Fitting a minibinder to the loops and helices of nicotinamidase

How does a small helical protein grip a surface that mixes charged side chains, nonpolar patches and exposed backbone? That is the problem posed by this site on nicotinamidase. Burying nonpolar surface is usually favorable, but a polar group stripped of its water needs a new partner. Computation supplies every structure and every verdict on binding here, and none has been measured.

Target sequence: MKRLLVVVDMQNDFIDGALGTEEAKAIVEPVAAKIRAYEEDREGEVVFTLDTHFENYLDTLEGKKLPVPHCQKGSGGWKLHPSLEKFEGKRYEKSTFGCVAMARDLEKCEYESIEFVGLCTDICVIANAMIMRTEFPGTPIIVDASCCAGVTPQSHKTALEAMKMCQIDVIGE

Starting binder, 76 residues: QKYPNYTREELLEMLEALPESKEKMKEQIAFIKELAANAEDEAERQEYLAIVARLEKNLRSAKKRAKEIRAQYDAQ

Modelled complex:
């Protein structure tokens, strides 16, 4: 039975770009190491989510609340961090925090566990972890805190505590 | 070395993206400052100013990072 790693939004705009943080920069190498560990496991499978927006971003509800265009498809900010581009695995594009399409695409698969790493703990990571916790009710959902970064250290911690209340296994604290 | 875990090719790709990214951040800062100036109430104004502060911090960080990456790339 496969172990799934979901690498959430490890994109330039969230690391070195407009919405970057020092904490996001610090997890790039830990995330790369986690991916390599899954690739070495014969039962390991790795997928990626990509926050993906278009020219009309400022007209969307998200764009009205955060009027900072980012991750426009095809831009440098949209691409995975250079050190992660080499890794294979399906890329799921999404214009929302959670990626329901990913959960639907994977619904017929049986996983021993589903693990989340990436950005941001308190937005897209928690959104996708909750979706998978719901759609795979019998499957352990894991979040590796050492491979996640929030918008702030405090909101990162708050998101981790919220996930624990939903019986998500938080490791790497 | 400030960036010991990146290949020369990865450093170059980062350097090639930086000028456009910095210009986009400057444009975004100017735009959000205009939104703050036109805000209807103080709470809305403070939200925009917090975004400006975050973007200004990230622009300073991007300038520093660009210098560090260039120096490391040139030393190799």
């Amino acid at each position: 039975m496969k172990r799934l790693l979901v690498v959430v939004d490890m994109q330039n705009d969230f690391i070195d770009g407009a919405l970057g943080t020092e904490e996001a920069k610090a997890i790039v190498e830990p995330v790369a190491a986690k991916i390599r560990a899954y690739e070495e496991d014969r039962e390991g499978e790795v997928v990626f989510t990509l926050d993906t927006h278009f020219e009309n971003y400022l007209d969307t509800l998200e764009g009205k609340k955060l009027p900072v265009p980012h991750c426009q498809k095809g831009s440098g900010g949209w691409k995975l961090h250079p050190s992660l581009e080499k890794f294979e695995g399906k890329r799921y594009e999404k214009s929302t925090f959670g990626c329901v399409a990913m959960a639907r695409d994977l619904e017929k698969c049986e996983y021993e566990s589903i693990e989340f790493v990436g950005l941001c703990t308190d937005i897209c990571v928690i959104a996708n972890a909750m979706i998978m916790r719901t759609e795979f009710p019998g499957t352990p959902i894991i979040v590796d805190a050492s491979c996640c970064a929030g918008v702030t250290p405090q909101s990162h911690k708050t998101a981790l505590e919220a996930m624990k209340m939903c019986q998500i296994d938080v490791i790497g604290e | 070395q400030k960036y010991p875990n990146y290949t020369r090719e990865e450093l170059l790709e980062m350097l090639e993206a930086l000028p456009e990214s910095k210009e986009k951040m400057k444009e975004q800062i100017a735009f959000i400052k205009e939104l703050a100036a036109n805000a209807e109430d103080e709470a809305e104004r403070q939200e925009y100013l917090a975004i400006v502060a975050r973007l200004e911090k990230n622009l300073r960080s991007a300038k520093k990072r660009a210098k560090e990456i260039r120096a490391q790339y040139d030393a190799q």

In the starting model, binder helix 1 runs past target P82, A18 and P67, while helix 2 follows the target stretch from D16 to K25 and also reaches L66 and V68. All mutations are in the binder. Each variant is made from the running best, initially the starting design, and compared with it.

Binder N5, in the opening loop, rests against target E29. Binder E13, on helix 1, touches target P82 and lies near the like charge of target E85. Does predicted binding rise after N5S and E13T?

Result: No, it stays flat, and the starting design remains the running best. T13 still touches P82, but S5 has no stable partner. Relief of charge repulsion may be offset by the lost loop contact, although the pair cannot establish that.

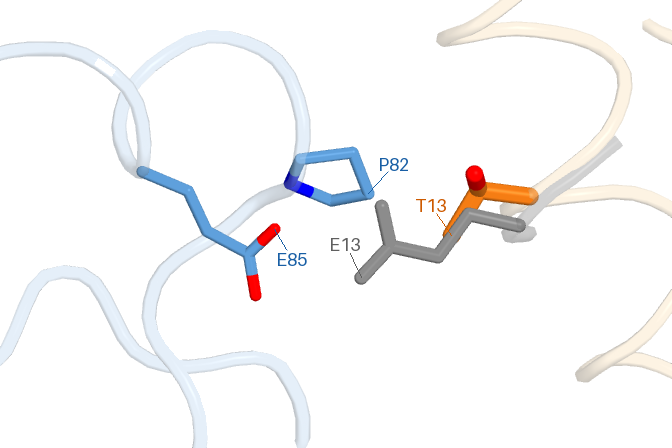
E13T beside target P82 and E85, with the old side chain gray, the new one orange and target residues blue. Each close-up shows one of several predicted models, with close polar atoms joined by dashes; the text counts only contacts that most of the models share.

Take the same glutamate, beside target P82 and E85, by itself. Does E13A make the binder bind better in the model?

Result: Yes, predicted binding goes up, and E13A is carried forward. Alanine keeps the P82 contact without placing a negative charge near E85. Threonine also removed that charge, so the difference may lie in alanine's greater preference for helices or in the accompanying N5S.

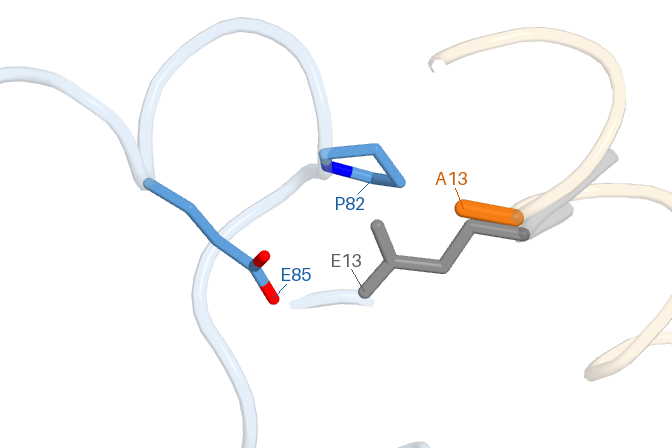
E13A with target P82 and E85.

Neither K24 on binder helix 1 nor K64 on helix 2 makes a lasting target contact. Would the K24N and K64R variant be a stronger or a weaker candidate?

Result: Stronger, by prediction, and both mutations stay. R64 forms a salt bridge with target E22, while N24 remains unengaged and binder Y6 loses a hydrogen bond to target H81. Arginine's broad guanidinium group pairs well with a carboxylate, making R64 the plausible contributor, though it is not tested alone.

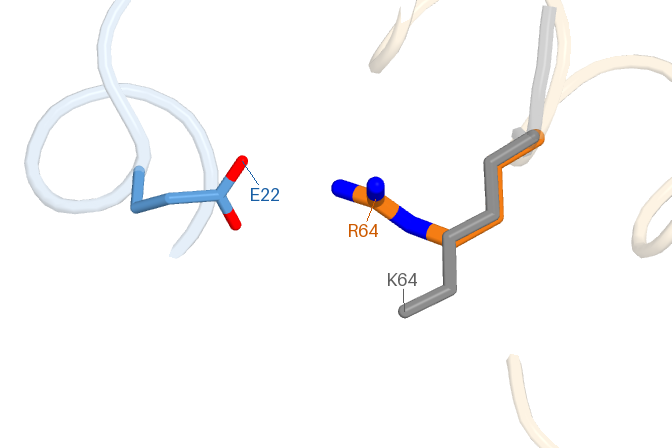
K64R with target E22.

Binder Q28, on helix 1, hydrogen bonds to the backbone of target P69. R65, on helix 2, forms a salt bridge with target D16 and lies against the similarly charged K25. Do Q28F and R65K render the binder less effective?

Result: Yes, much less effective in the prediction, and the variant is dropped. The model cannot place it reliably, so its contacts are unknown. Phenylalanine may be too bulky here, or lysine may replace arginine poorly despite keeping its charge.

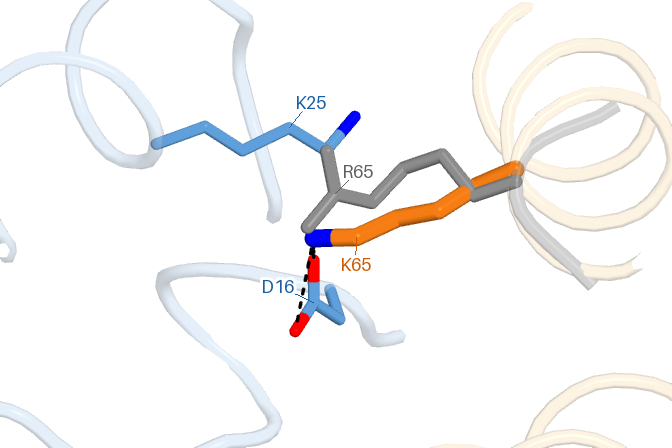
R65K with target D16 and K25.

Binder M25, on helix 1, lies over target G17 and A18. What is the binding outcome of M25I?

Result: A predicted reduction, so methionine stays. I25 touches the same residues, and elsewhere binder L18 reaches target D16 and binder E20 bonds to the backbone of target G76. These contacts do not explain the decline.

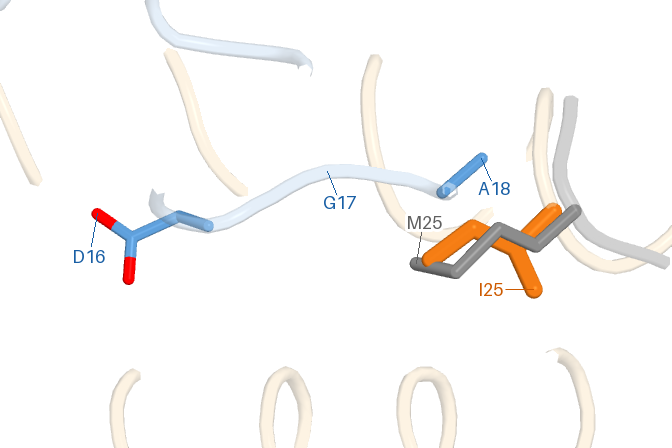
M25I with target D16, G17 and A18.

Farther along helix 1, binder F31 touches target L58 and binder I32 touches target P67. Would the F31M and I32F variant be expected to bind less well than the running best?

Result: Yes, weaker binding is predicted, and the pair is set aside. F32 contacts target P67 and V68, but M31 only grazes target P69. Binder L35 and Y48 lose P67, while I51 gains V68, and the L18 and E20 contacts appear again. Giving up an aromatic ring at 31 may be costly, but the mutations cannot be separated.

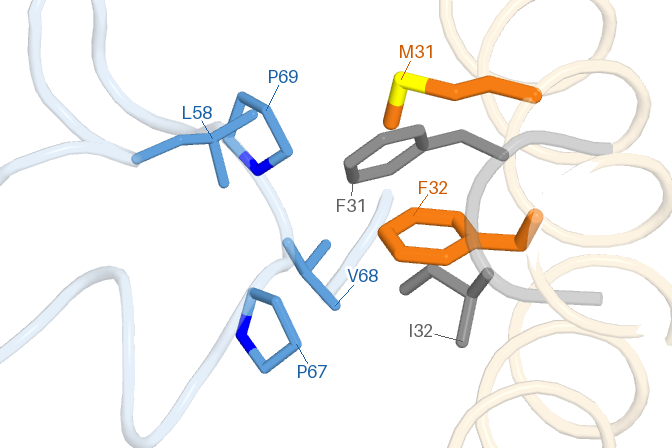
I32F and F31M with target L58, P67, V68 and P69.

In the running best, binder Q28 still bonds to the backbone of target P69, and I32 still rests on target P67. Does predicted binding rise after Q28L and I32F?

Result: Yes, it rises, and both are kept. L28 leans against P69 and F32 against target V68. Binder N5 gains a hydrogen bond to target E29, Y6 touches that residue too, and L18 meets target D16. Binder F31, L35 and Y48 lose their contacts with target L58 or P67.

Nonpolar side chains plausibly suit this proline and valine surface, and the Q28 hydrogen bond appears dispensable. Since I32F occurs in both a losing and a winning pair, its companion matters.

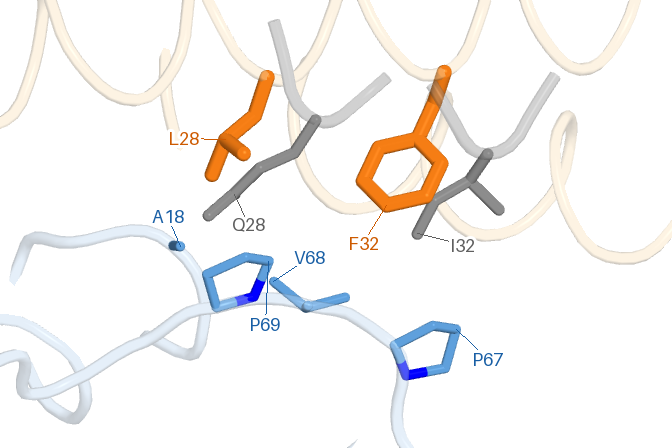
Q28L and I32F with target A18, P67, V68 and P69.

Binder A13 now only brushes target P82. R54, on helix 2, lies against target L19 and hydrogen bonds to its backbone. Do A13G and R54H improve binding in the model?

Result: No, the variant is predicted to bind worse and is discarded. G13 still skims P82, while H54 bonds to the backbone of target A18 instead of L19. Binder N58 gains a bond to the backbone of target G17 but no longer nestles against G20. Histidine may be too short to cover L19, and glycine may loosen helix 1.

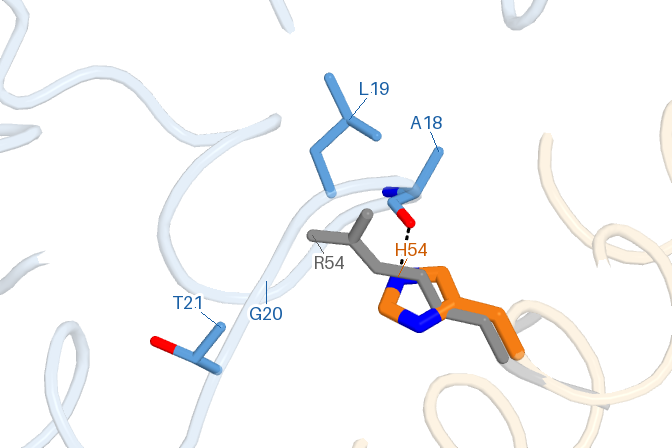
R54H with target A18, L19, G20 and T21.

Like A13 beside target P82, binder A62 on helix 2 makes only a glancing contact, in its case with target D16. Would A13G with A62I be a stronger or a weaker candidate?

Result: Much weaker, the prediction suggests, and neither is kept. G13 stays marginal, I62 presses against D16, and binder R54 stops resting on target L19. A branched hydrocarbon may crowd the aspartate without satisfying its charge, although glycine could share the blame.

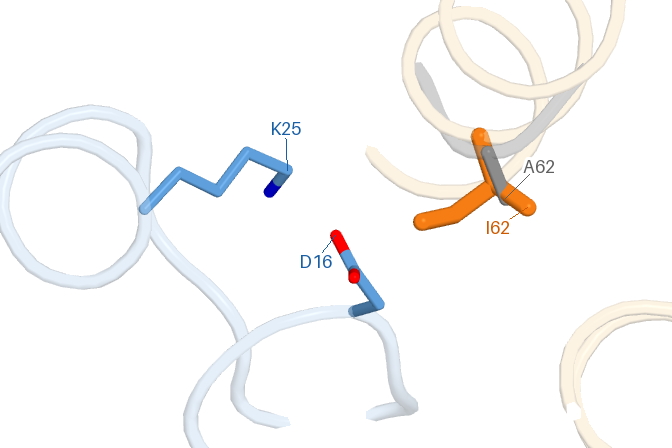
A62I with target D16 and K25.

Binder A17, on helix 1, also makes little more than a passing contact with target P82. Does A17V render the binder less effective?

Result: No, it is predicted to be more effective and becomes the running best. V17 reaches target N12. Binder Y6 regains its hydrogen bond to target H81 while leaving V28 and E29. Valine probably fills space that alanine leaves empty.

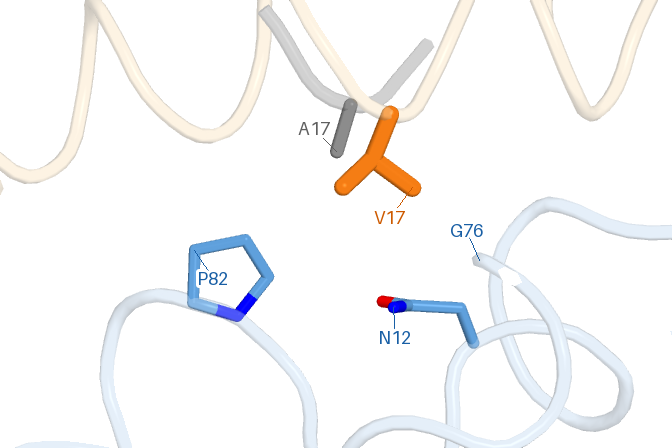
A17V with target N12, G76 and P82.

Binder M25 still covers target G17 and A18, now in a design carrying L28, F32 and V17. What is the binding outcome of M25I in this setting?

Result: No meaningful shift is predicted, and methionine is retained. Isoleucine again keeps both contacts. Its earlier penalty seems to depend on the surrounding design, though it offers no advantage in either setting.

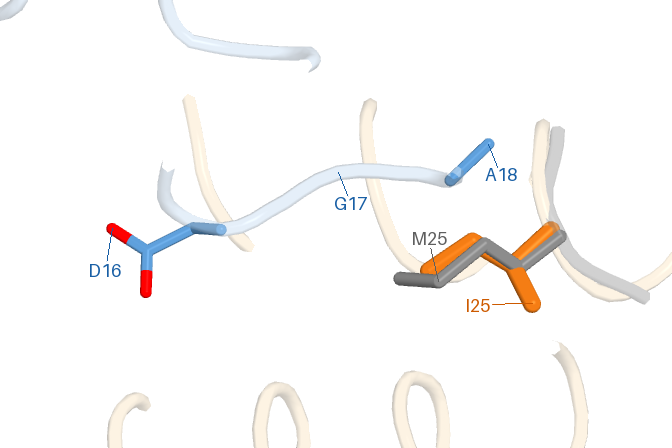
M25I with target D16, G17 and A18.

On helix 1, binder E10 touches target S83 and forms a salt bridge with target K86, while A13 sits against target P82. Would E10L and A13L be expected to weaken binding relative to the running best?

Result: Yes, far weaker binding is predicted, and the variant is rejected. No dependable bound arrangement emerges. Leucine at 10 cannot pair with lysine, and leucine at 13 may be too large, so either could be responsible.

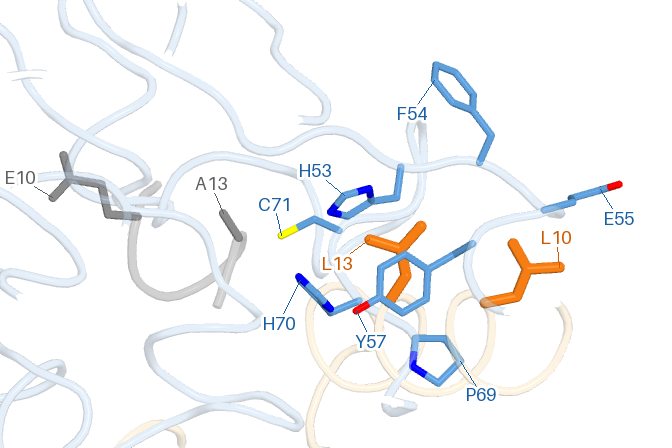
E10L and A13L laid onto the earlier design's pose, with target H53, F54, E55, Y57, P69, H70 and C71 drawn.

Binder E10 pairs with target K86, and binder R65 pairs with target D16 while touching K25. Does predicted binding rise after E10R and R65L?

Result: No, it falls sharply, leaving the running best unchanged. The binder's placement is uncertain. One mutation would bring a positive charge toward K86 and the other removes the partner of D16, so the loss of both salt bridges is a reasonable explanation.

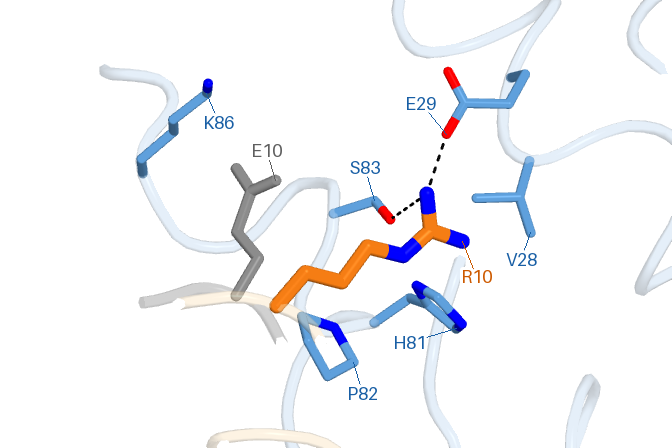
E10R with target V28, E29, H81, P82, S83 and K86.

Binder Y6, in the opening loop, contacts target H81 and S83 and hydrogen bonds to the histidine. A62 remains at the fringe of target D16. Do Y6N and A62M improve modelled binding?

Result: No, predicted binding is far worse, and both are dropped. N6 bonds to S83 but leaves H81, and M62 hardly engages D16. Binder L18 and R65 lose their close fit against D16, as N58 does against target G20. A small amide probably cannot replace the tyrosine ring, though the added bulk at 62 is also suspect.

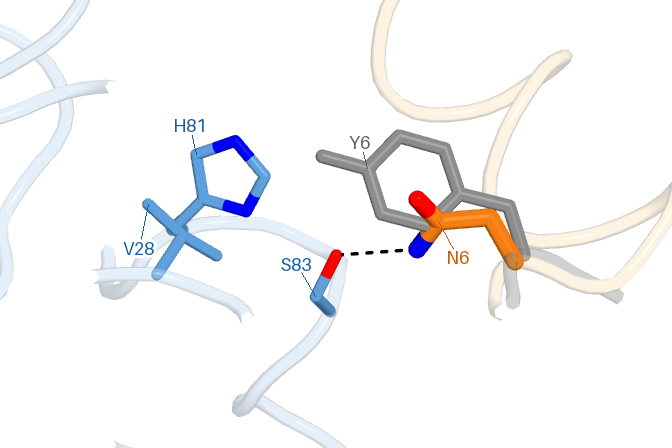
Y6N with target V28, H81 and S83.

Consider again binder E10, paired with target K86, and M25, over target G17 and A18. Would E10D with M25Y be a stronger or a weaker candidate?

Result: Far weaker, according to the model, so the running best stands. There is no trustworthy complex to inspect. Aspartate keeps the charge but may fall short of K86, while tyrosine may not fit so near the target backbone.

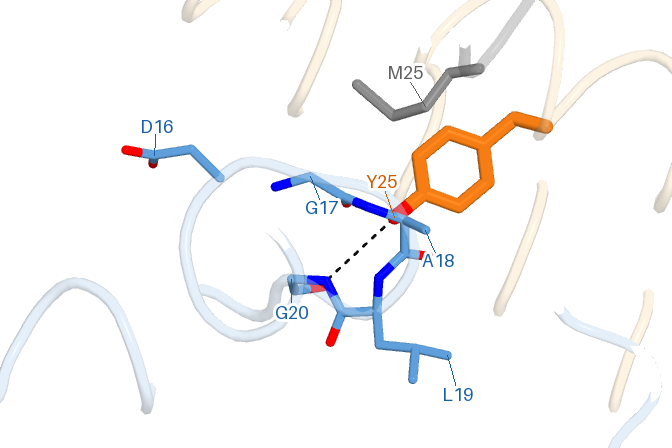
M25Y with target D16, G17, A18, L19 and G20.

On helix 2, binder R54 hydrogen bonds to the backbone of target L19, and N58 to that of target A18 and G20. Do R54Y and N58Q render the binder less effective?

Result: Yes, predicted binding drops steeply, and the pair is abandoned. The model finds no convincing placement. Backbone hydrogen bonds demand precise geometry, which a rigid ring or an amide extended by one carbon could spoil.

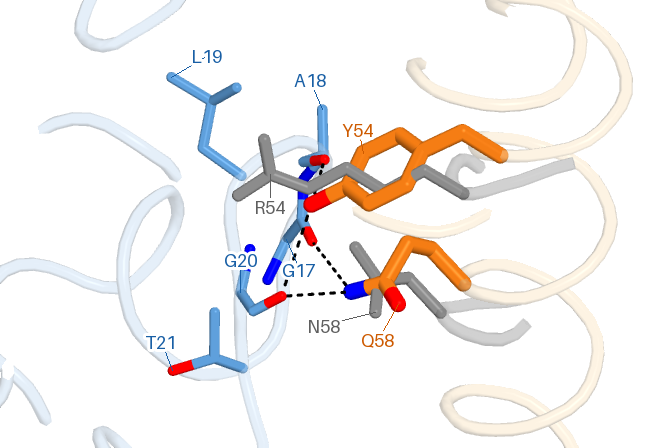
N58Q and R54Y with target G17, A18, L19, G20 and T21.

On helix 1, binder V17 touches target N12, while P19 has no persistent target partner. What is the binding outcome of V17Y and P19K?

Result: A predicted improvement, and both are adopted. Y17 lies among target N12, D16, G17, G76 and G77, hydrogen bonding to target D13 and the N12 backbone. K19 stays unengaged. Binder S21 gains a bond to the backbone of target D16, although the Y6 and R54 hydrogen bonds disappear and L28 leaves target P69.

Tyrosine seems well suited here, offering a ring to the glycine-rich surface and a hydroxyl to its polar groups. Replacing proline may also help by changing the shape of the helix.

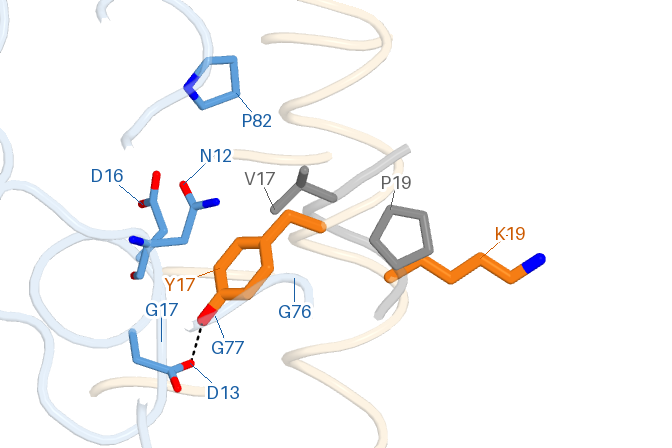
V17Y and P19K with target N12, D13, D16, G17, G76, G77 and P82.

Nearby on helix 1, binder E20 hydrogen bonds to the backbone of target G76, and S21 to that of target D16. Would the E20Q and S21Y variant be expected to bind less well than the running best?

Result: Yes, much weaker binding is predicted, and neither mutation is kept. The bound position is too uncertain to assign contacts. Tyrosine may not fit where serine approaches the backbone, and glutamine may be a poorer acceptor than glutamate.

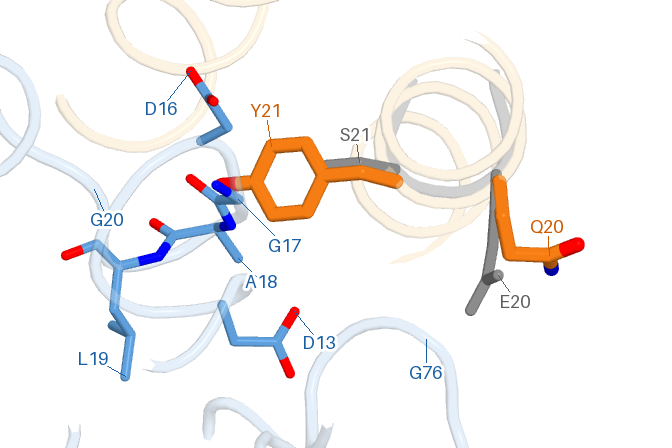
S21Y and E20Q laid onto the earlier design's pose, with target D13, D16, G17, A18, L19, G20 and G76.

The overall best is therefore the variant that introduced V17Y and P19K. It also carries E13A, K24N, Q28L, I32F and K64R. It is predicted to bind far better than the starting design, with a confidently modelled interface.

Final binder: QKYPNYTREELLAMLEYLKESKENMKELIAFFKELAANAEDEAERQEYLAIVARLEKNLRSAKRRAKEIRAQYDAQ

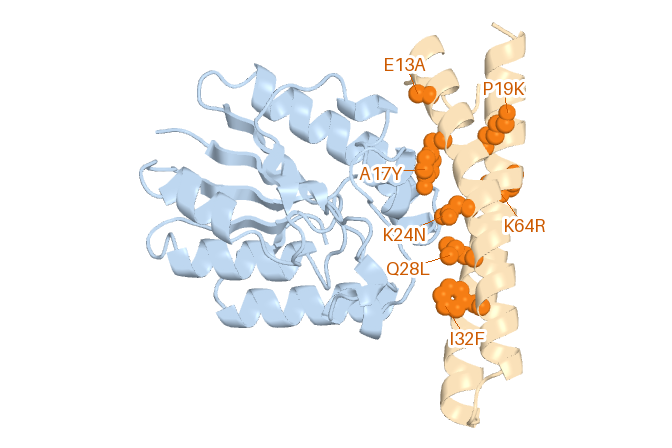
The final complex, with the target pale blue, the binder pale orange and side chains that differ from the start as orange spheres.

What, then, does this target want? On binder helix 1, the predictions favor tyrosine at 17 beside target N12 and D13, alanine at 13 against target P82, and methionine at 25 over target G17 and A18, where isoleucine is at best equivalent. They favor leucine at 28 together with phenylalanine at 32, though only F32 keeps a steady contact, with target P67 and V68. Binder Y6 and M14 cover the region around target H81.

The favored design also matches charges, pairing binder E10 with target K86, R64 with target E22 and R65 with target D16. Binder E20, S21 and N58 supply hydrogen bonds to the target backbone, while R54 covers target L19.

The predictions discourage an acid at binder position 13, near target E85. With less certainty, because these mutations came in pairs, they also discourage glycine or leucine at 13, large side chains at 21 and 62, aromatic rings at 25 and 28, and replacing Y6, E10, R54, N58 or R65, even with a close chemical relative.